Designing a minibinder against a SUF system NifU family Fe-S cluster assembly protein

A phenylalanine on a loop, between a proline and a cysteine, is the landmark of this site on the SUF system NifU family Fe-S cluster assembly protein from Chloroflexota. Beside it lies a helical surface mixing hydrophobic and charged side chains. The binder is a helical minibinder of 89 residues. All structures and binding effects described here are computed estimates, untested by experiment.

Target sequence: MSSNSELQFDGIYDDLIMDHYRNPRNRNPISKPHIEHSDWNPFCGDEVSVTIGINKYDRISGICVVAEGCSILQASASIMSVLLSDQKIADVLAFFEDFKYMMDTSCLSSSTEVSPEIAALRTIRKYPVRVKCVMLPWVTIRDAVKSYLS

Starting binder: DLDELADVVEFFVAHTDDDEEAMRRANAILRAAGLRLRYTRREIRRLRRRLERARRRRRAGAAERADRFFERHPAARRHFEEIWRRFLD

Co-folded model of the target and the binder:
Amino acid sequence: MSSNSELQFDGIYDDLIMDHYRNPRNRNPISKPHIEHSDWNPFCGDEVSVTIGINKYDRISGICVVAEGCSILQASASIMSVLLSDQKIADVLAFFEDFKYMMDTSCLSSSTEVSPEIAALRTIRKYPVRVKCVMLPWVTIRDAVKSYLS
Amino acid sequence: DLDELADVVEFFVAHTDDDEEAMRRANAILRAAGLRLRYTRREIRRLRRRLERARRRRRAGAAERADRFFERHPAARRHFEEIWRRFLD
Repeated sequence: MSSNSELQFDGIYDDLIMDHYRNPRNRNPISKPHIEHSDWNPFCGDEVSVTIGINKYDRISGICVVAEGCSILQASASIMSVLLSDQKIADVLAFFEDFKYMMDTSCLSSSTEVSPEIAALRTIRKYPVRVKCVMLPWVTIRDAVKSYLS
Repeated sequence: DLDELADVVEFFVAHTDDDEEAMRRANAILRAAGLRLRYTRREIRRLRRRLERARRRRRAGAAERADRFFERHPAARRHFEEIWRRFLD
């Protein structure tokens, strides 16, 4: 824990966030991806690159998300990649809207039906500027899929 | 803390294309925090140019410092949360 000196997050971030930061998923390159897209946060310089392979059933067959920036950004990118694996590409935009709604501080829903990963990311709402770090991978995927389906 | 304040103002500049709107948003937050300091449109434009020159160099700590400002200024935080969804995407 002391080796991660850029963050004072021991005991303040959910254990799933810590796990995904330390053990990021879906970092292996995708051969011949159908989608390539990147974006960045002009405030802090955080950057995300996504590549996606789509199978013959219009499902995400492979996803690689590479994030450069803060630990929250990296954890969010990793979590997103897991949650979107094997989803229908056509459902991704609705998934994004649901996630965006759940990150809105005016959302009163405290449903216990969200996955532990989503619940972990929701805890970042108490740090309103850091929510932008959470959202960047999701905005990147939203834009990537919008472009693909247009 | 002046660094924390600067990061809050820079957040609005980075995520608001129009200088006048960025100024209004920043000054509303400063007003909600009970601070007398106000930014002019010229100062906002100057900050935008600085951010554009330095964008690849600003990575760690900025969001955390801006959040520490909101921790110390709950009324400003509540005001920010009223316009929150404009910054989710």

Each variant is built on, and compared with, the best design so far, which at first is the starting binder. Edited positions always belong to the binder.

Variant 1. The edits are phenylalanine 11 to tyrosine and tryptophan 84 to glutamine. Phe11, in the first helix, lies against the target's Phe43, Val129 and Lys132; Trp84, in the last helix, covers the target's Asp104, Thr105, Pro128 and Val131. The pair is predicted to weaken binding greatly, and no reliable complex emerges. Both edits add polarity to packed surfaces, but their effects cannot be separated.

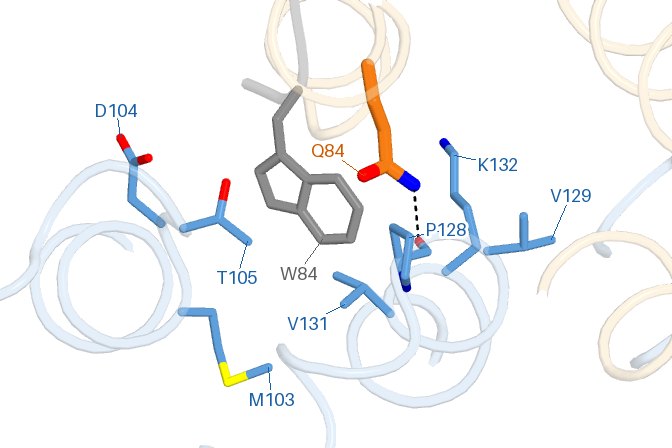
Tryptophan 84 to glutamine near the target's Asp104, Pro128 and Val131, with the old side chain gray, the new one orange and target residues blue. Here and below, any dashes link polar atoms that lie close in one sampled model; only those that persist from model to model count as bonds in the text.

Variant 2. Alanine 14 to glycine removes a first-helix methyl group that rests on the target's Pro42 and Phe43. This is computed to be highly unfavorable, leaving the binder's placement uncertain. Glycine offers less surface and makes a helix more flexible, which the starting design may be unable to absorb.

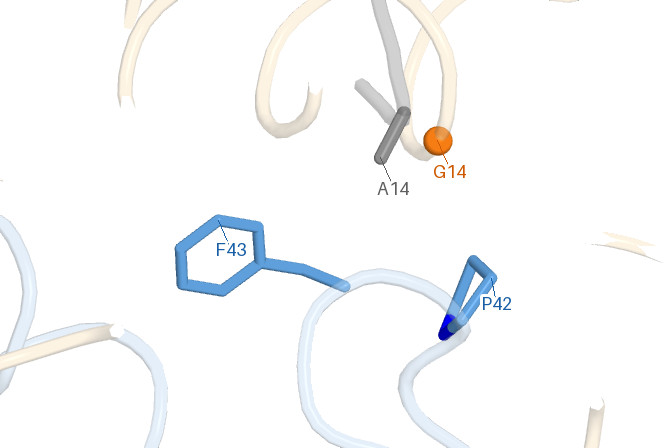
Alanine 14 to glycine beside the target's Pro42 and Phe43.

Variant 3. Phenylalanine 11 to leucine comes with leucine 88 to valine. Phe11 bridges the target's Phe43 and Val129, while Leu88, in the binder's tail, meets the target's Lys100, Met103 and Asp104. The variant is far inferior by the score and has no dependable pose. Both replacements are hydrophobic but smaller, so either may fall short of its partners.

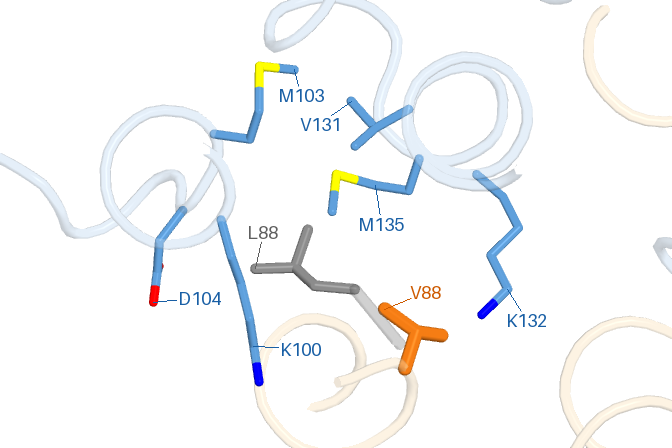
Leucine 88 to valine, overlaid on the earlier pose, near the target's Lys100, Met103 and Asp104.

Variant 4. The edits are arginine 85 to leucine and aspartate 89 to glutamine. Arg85, in the last helix, forms a salt bridge with the target's Asp104 and a hydrogen bond with its Ser106; the terminal Asp89 pairs with the target's Lys100 and Arg142. Predicted binding diminishes sharply, and the docking becomes unreliable. Lost charge pairing is a plausible cause, though neither edit is isolated.

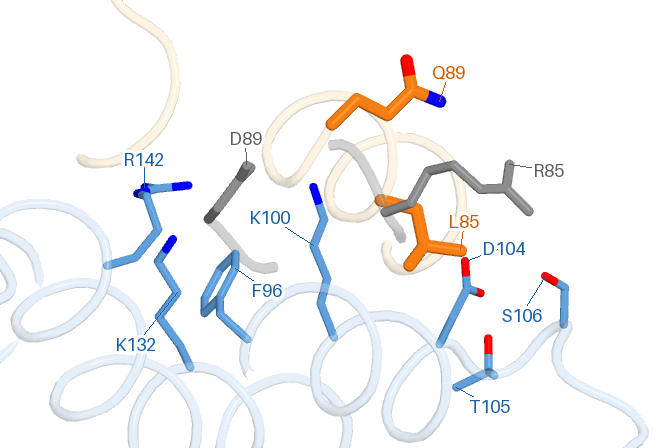
Arginine 85 to leucine and aspartate 89 to glutamine, overlaid on the earlier pose, near the target's Lys100, Asp104, Ser106 and Arg142.

Variant 5. Glutamate 64 to histidine alters a fourth-helix residue lying against the target's Arg130. The edit is predicted to weaken binding severely, with no trustworthy arrangement of the chains. An acid naturally complements arginine, and a mostly neutral ring probably cannot stand in for it.

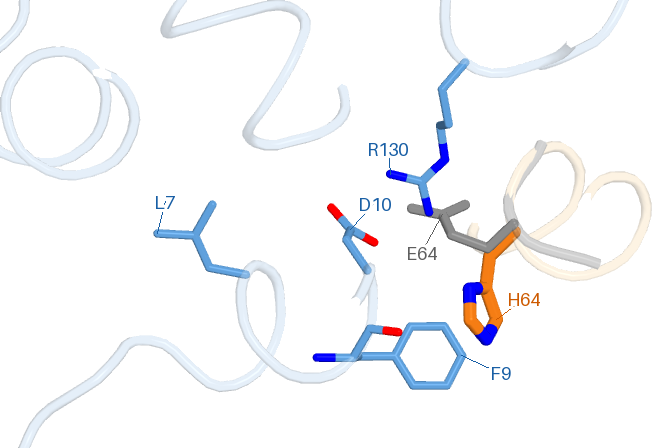
Glutamate 64 to histidine near the target's Phe9, Asp10 and Arg130.

Variant 6. Histidine 15 to alanine trims a first-helix residue that hydrogen-bonds to the target's Asn41 and touches its Phe43 and Lys132. By the score this is much inferior, and the binder finds no clear position. Histidine supplies both a polar partner and a flat packing surface, and a methyl group likely replaces neither.

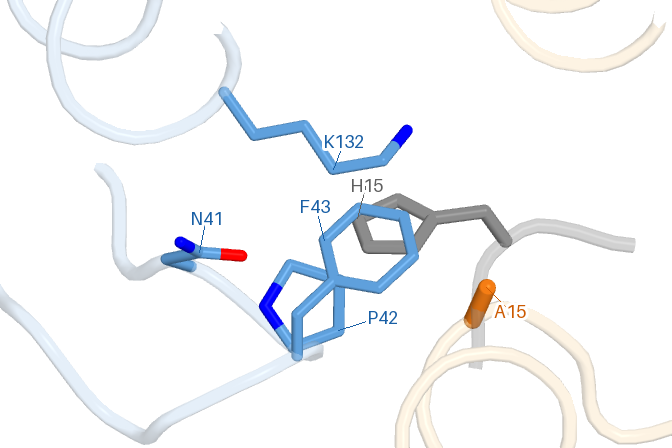
Histidine 15 to alanine among the target's Asn41, Pro42, Phe43 and Lys132.

Variant 7. Phenylalanine 87 to methionine changes the end of the last helix, where the binder's backbone hydrogen-bonds to the target's Lys132. The edit is computed to be unfavorable. Met87 holds no lasting contact, and the binder's Trp84 leaves the target's Asp104, Thr105 and Pro128, although the binder's Phe70 and Phe80 gain packing nearby. The rigid ring may help seat this helix end.

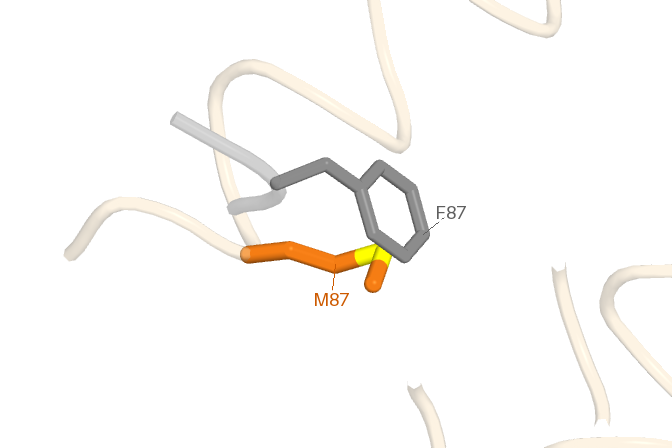
Phenylalanine 87 to methionine, with the old binder overlaid on the new pose and no target residue near enough to draw.

Variant 8. Histidine 15 to alanine is combined with arginine 85 to serine. His15 bonds to the target's Asn41, and Arg85 to its Asp104 and Ser106. Together they are predicted to diminish binding greatly, and the pose is again uncertain. The histidine edit had this effect alone, so little can be inferred about the serine.

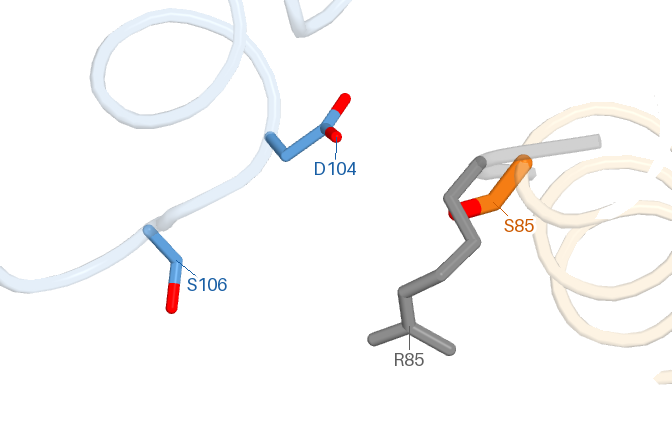
Arginine 85 to serine beside the target's Asp104 and Ser106.

Variant 9. Aspartate 7 to alanine replaces a first-helix acid that sits against the target's Phe43. This is predicted to boost binding, and the variant becomes the best design so far. Ala7 only grazes the ring, so added contact is not the explanation. Removing a charge from beside a hydrophobic group may help, as may alanine's preference for helices.

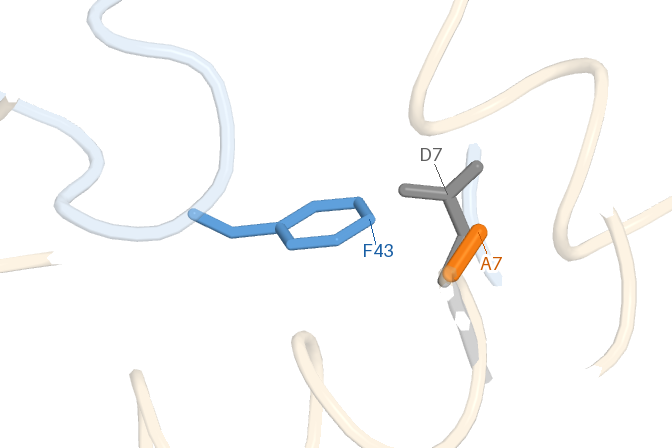
Aspartate 7 to alanine beside the target's Phe43.

Variant 10. Alanine 14 to glycine returns, with glutamate 81 to glutamine. Ala14 rests on the target's Pro42 and Phe43, while Glu81, in the last helix, just brushes its Thr105. The pair is superior by the score, and both edits join Ala7 in the best design so far. Gly14 and Gln81 make only faint contact; the binder's Trp84 gains the target's Met103, and its Arg55 leaves the target's Trp40. These contacts do not explain the contrast with variant 2, but glycine's effect apparently depends on Ala7, Gln81 or both.

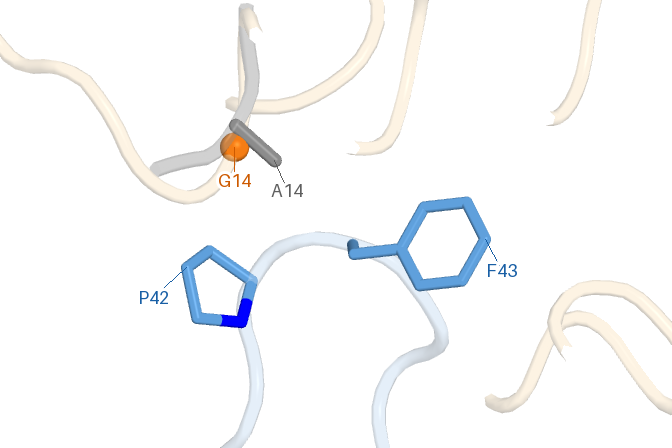
Alanine 14 to glycine next to the target's Pro42 and Phe43.

Variant 11. The edits are tryptophan 84 to glutamine and arginine 85 to serine. Trp84 now spans the target's Met103, Asp104, Thr105, Pro128 and Val131 and bonds to the Pro128 backbone; Arg85 holds the target's Asp104 and Ser106. The combination is predicted to strengthen binding and is carried forward. Gln84 keeps only Val131, and Ser85 scarcely reaches Asp104. Elsewhere, the binder's His15 shifts from the target's Phe43 to Pro42, Phe70 gains Pro128, and Asp67 takes over packing against Arg130 from Glu64 while losing a backbone bond to Val129. Smaller side chains may let the binder settle differently, though neither edit can take the credit alone.

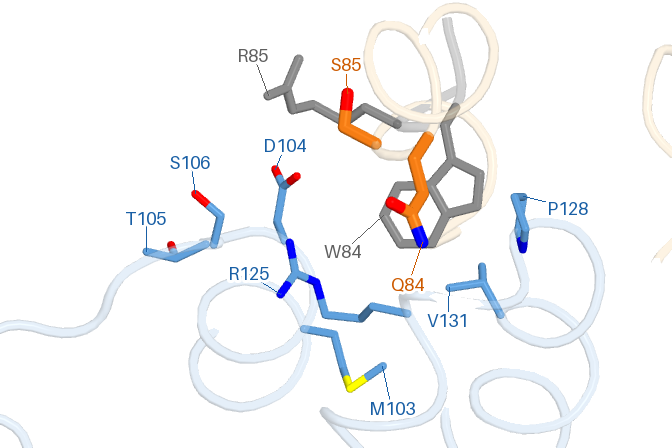
Tryptophan 84 to glutamine and arginine 85 to serine, facing the target's Met103, Asp104, Ser106, Pro128 and Val131.

Variant 12. Glutamate 10 to leucine changes another first-helix neighbor of the target's Phe43. Predicted binding is essentially unchanged, and the edit is not kept. Leu10 also lies on the ring, while the binder's distant Asp89 loses its salt bridge to the target's Arg142. Either side chain seems to offer enough nonpolar surface here.

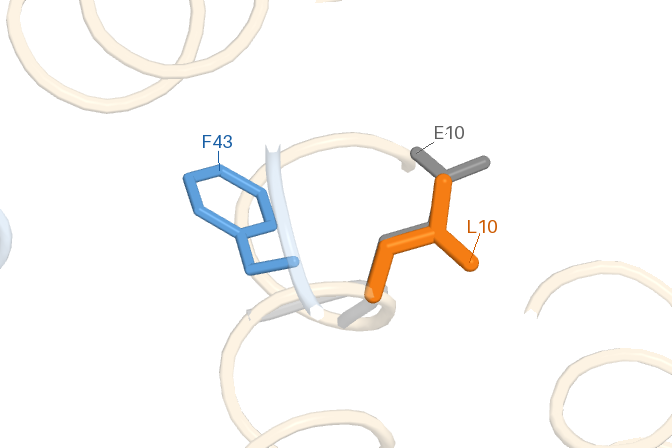
Glutamate 10 to leucine against the target's Phe43.

Variant 13. Glutamate 64 to tyrosine replaces a residue that now forms a salt bridge with the target's Arg130. The computed effect is strongly unfavorable, with no credible docking. As with histidine, a bulky ring displaces the acid, suggesting that this position needs the charge, a slim side chain or both.

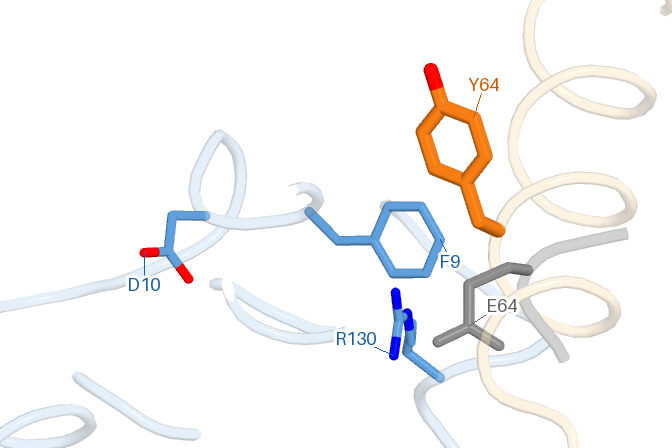
Glutamate 64 to tyrosine near the target's Phe9, Asp10 and Arg130.

Variant 14. Phenylalanine 87 to tyrosine adds a hydroxyl to a residue that now both packs against the target's Lys132 and bonds to it through the backbone. The two designs are level by the score, so Phe87 stays. Tyr87 preserves both interactions, presumably because the ring does the packing and the hydroxyl has room.

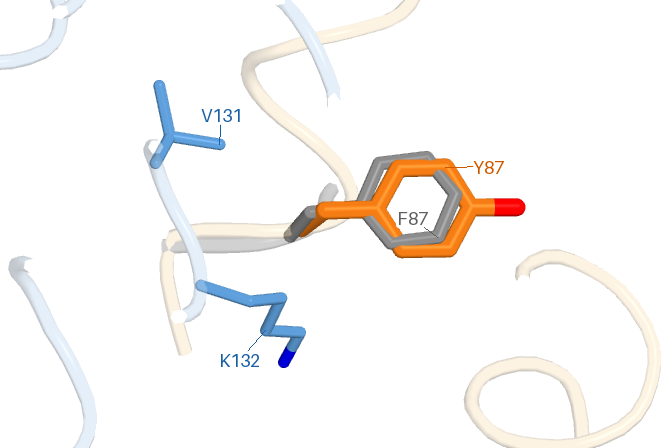
Phenylalanine 87 to tyrosine beside the target's Val131 and Lys132.

Variant 15. Arginine 58 to tryptophan accompanies leucine 88 to lysine. Arg58, in a binder loop, pairs with the target's Asp46 and touches its Gly69; Leu88 nestles among the target's Lys100, Met103, Asp104 and Met135. The edits are predicted to weaken binding drastically, and no convincing complex forms. One removes a salt bridge and the other puts a charge beside methionines and a lysine, so either could be responsible.

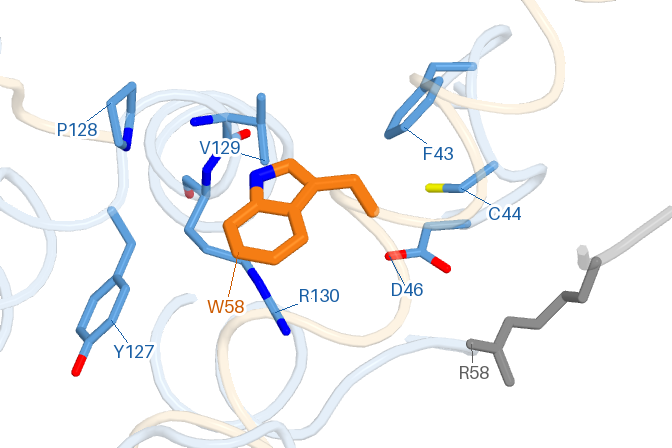
Arginine 58 to tryptophan, overlaid on the earlier pose, near the target's Phe43, Cys44, Asp46 and Arg130.

Variant 16. Phenylalanine 87 to leucine swaps the ring lying on the target's Lys132 for a branched chain. This is predicted to diminish binding. Leu87 retains the backbone hydrogen bond but loses the packing. Taken with methionine and tyrosine, this suggests that an aromatic face suits the long lysine side chain better than hydrophobicity alone.

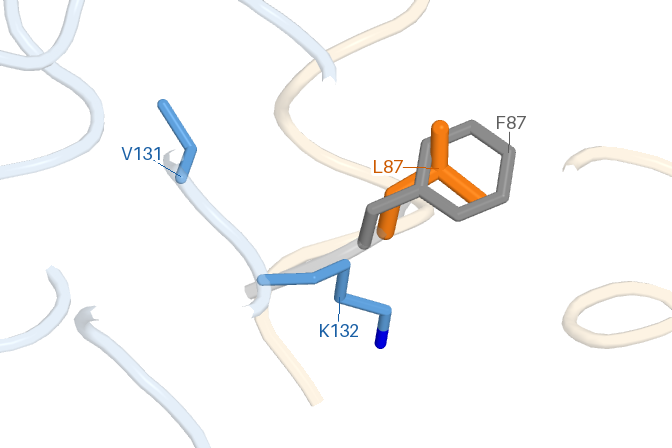
Phenylalanine 87 to leucine beside the target's Val131 and Lys132.

Variant 17. The edits are phenylalanine 11 to glycine and arginine 58 to aspartate. Phe11 contacts the target's Phe43, Val129 and Lys132, and Arg58 its Asp46 and Gly69. The result is far inferior by the score, with the binding mode unresolved. Glycine probably leaves a cavity, and aspartate may repel Asp46; their shares are unknown.

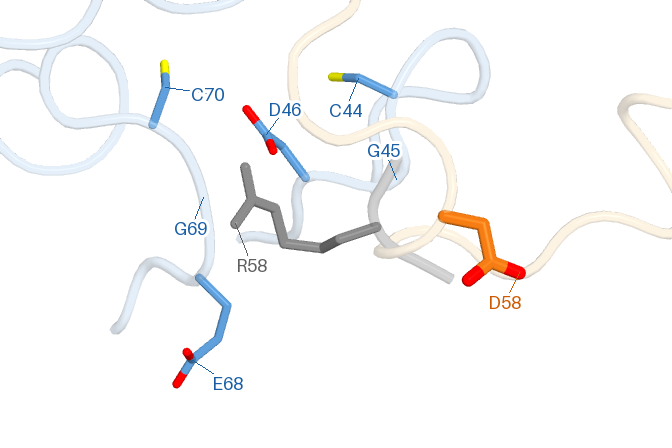
Arginine 58 to aspartate, overlaid on the earlier pose, near the target's Asp46, Glu68 and Gly69.

Variant 18. Aspartate 1 to glycine is paired with arginine 77 to alanine. Asp1, at the start of the chain, has no persistent target contact, and Arg77, in the last helix, leans on the target's Pro128. The computed effect is about neutral, and neither edit is retained. Gly1 stays clear of the target and Ala77 hardly reaches Pro128. The binder's Phe70 and Phe80 may cover that proline well enough.

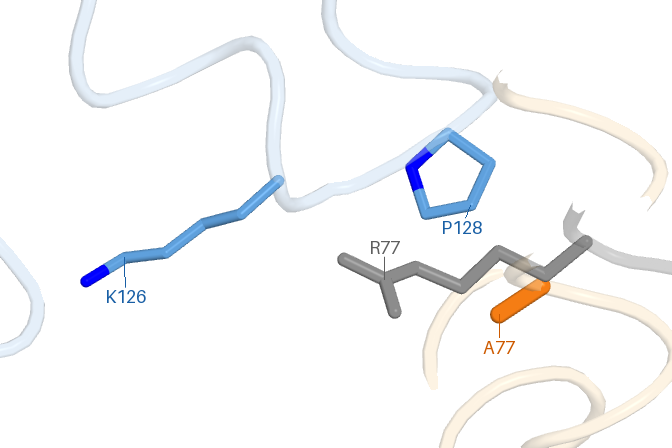
Arginine 77 to alanine near the target's Lys126 and Pro128.

Variant 19. The edits are glutamate 64 to aspartate and phenylalanine 87 to valine. Glu64 pairs with the target's Arg130, and Phe87 packs against and bonds to its Lys132. The pair is computed to be very unfavorable. Asp64 keeps the salt bridge and Val87 the backbone bond, but the packing on Lys132 disappears. The binder's Leu88 also leaves the target's Met103, and His15 slips from Pro42 back to Phe43. Losing the ring fits the earlier results at position 87, though the shorter acid may contribute.

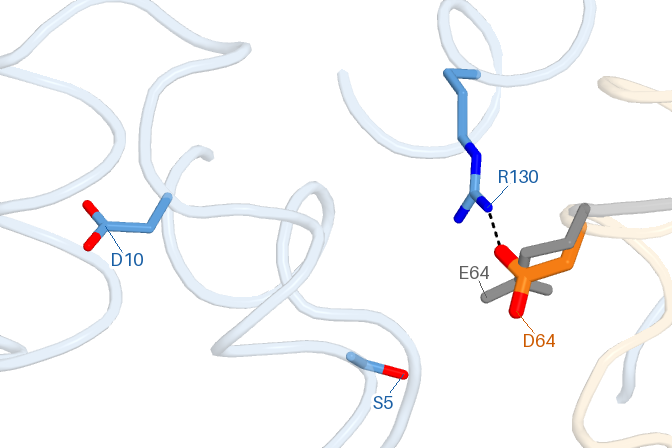
Glutamate 64 to aspartate near the target's Ser5, Asp10 and Arg130.

The best design overall is variant 11, which carries Ala7, Gly14, Gln81, Gln84 and Ser85. It is far superior to the start by the score, and its interface is modeled with confidence.

Final binder: DLDELAAVVEFFVGHTDDDEEAMRRANAILRAAGLRLRYTRREIRRLRRRLERARRRRRAGAAERADRFFERHPAARRHFQEIQSRFLD

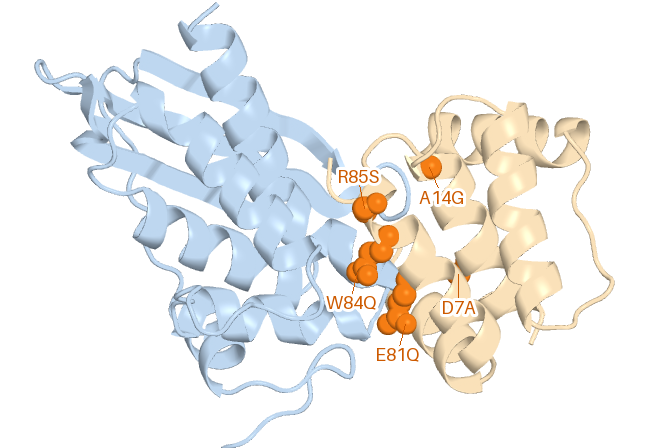
The final complex, with the target pale blue, the binder pale orange and side chains that differ from the start as orange spheres.

Around the target's Phe43 loop, the predictions favor a binder with histidine at 15, bonding to Asn41, and alanine over aspartate at 7. Phenylalanine at 11 links that loop to the target's Val129 and Lys132. The binder's Arg56 and Arg58 meet the target's Glu47 and Asp46, while its Arg59 bonds to the loop's backbone.

On the target's helical surface, the predictions favor glutamate at binder position 64, joining Asp67 at Arg130, and an aromatic ring at 87 against Lys132. The binder's Phe70 and Phe80 cover the target's Pro128, Leu88 lies by its Met103 and Met135, and Asp89 pairs with its Lys100 and Arg142. Positions 11, 58, 88 and 89 change only in paired edits, so their importance is less certain, and 56, 59, 67, 70 and 80 are never varied.

Positions 1, 10 and 77 appear tolerant. Gly14, Gln84 and Ser85 are favored only in certain combinations, and they show that more contact need not mean better predicted binding. The predictions argue against rings at 64, nonaromatic side chains at 87 and trimming His15 to alanine.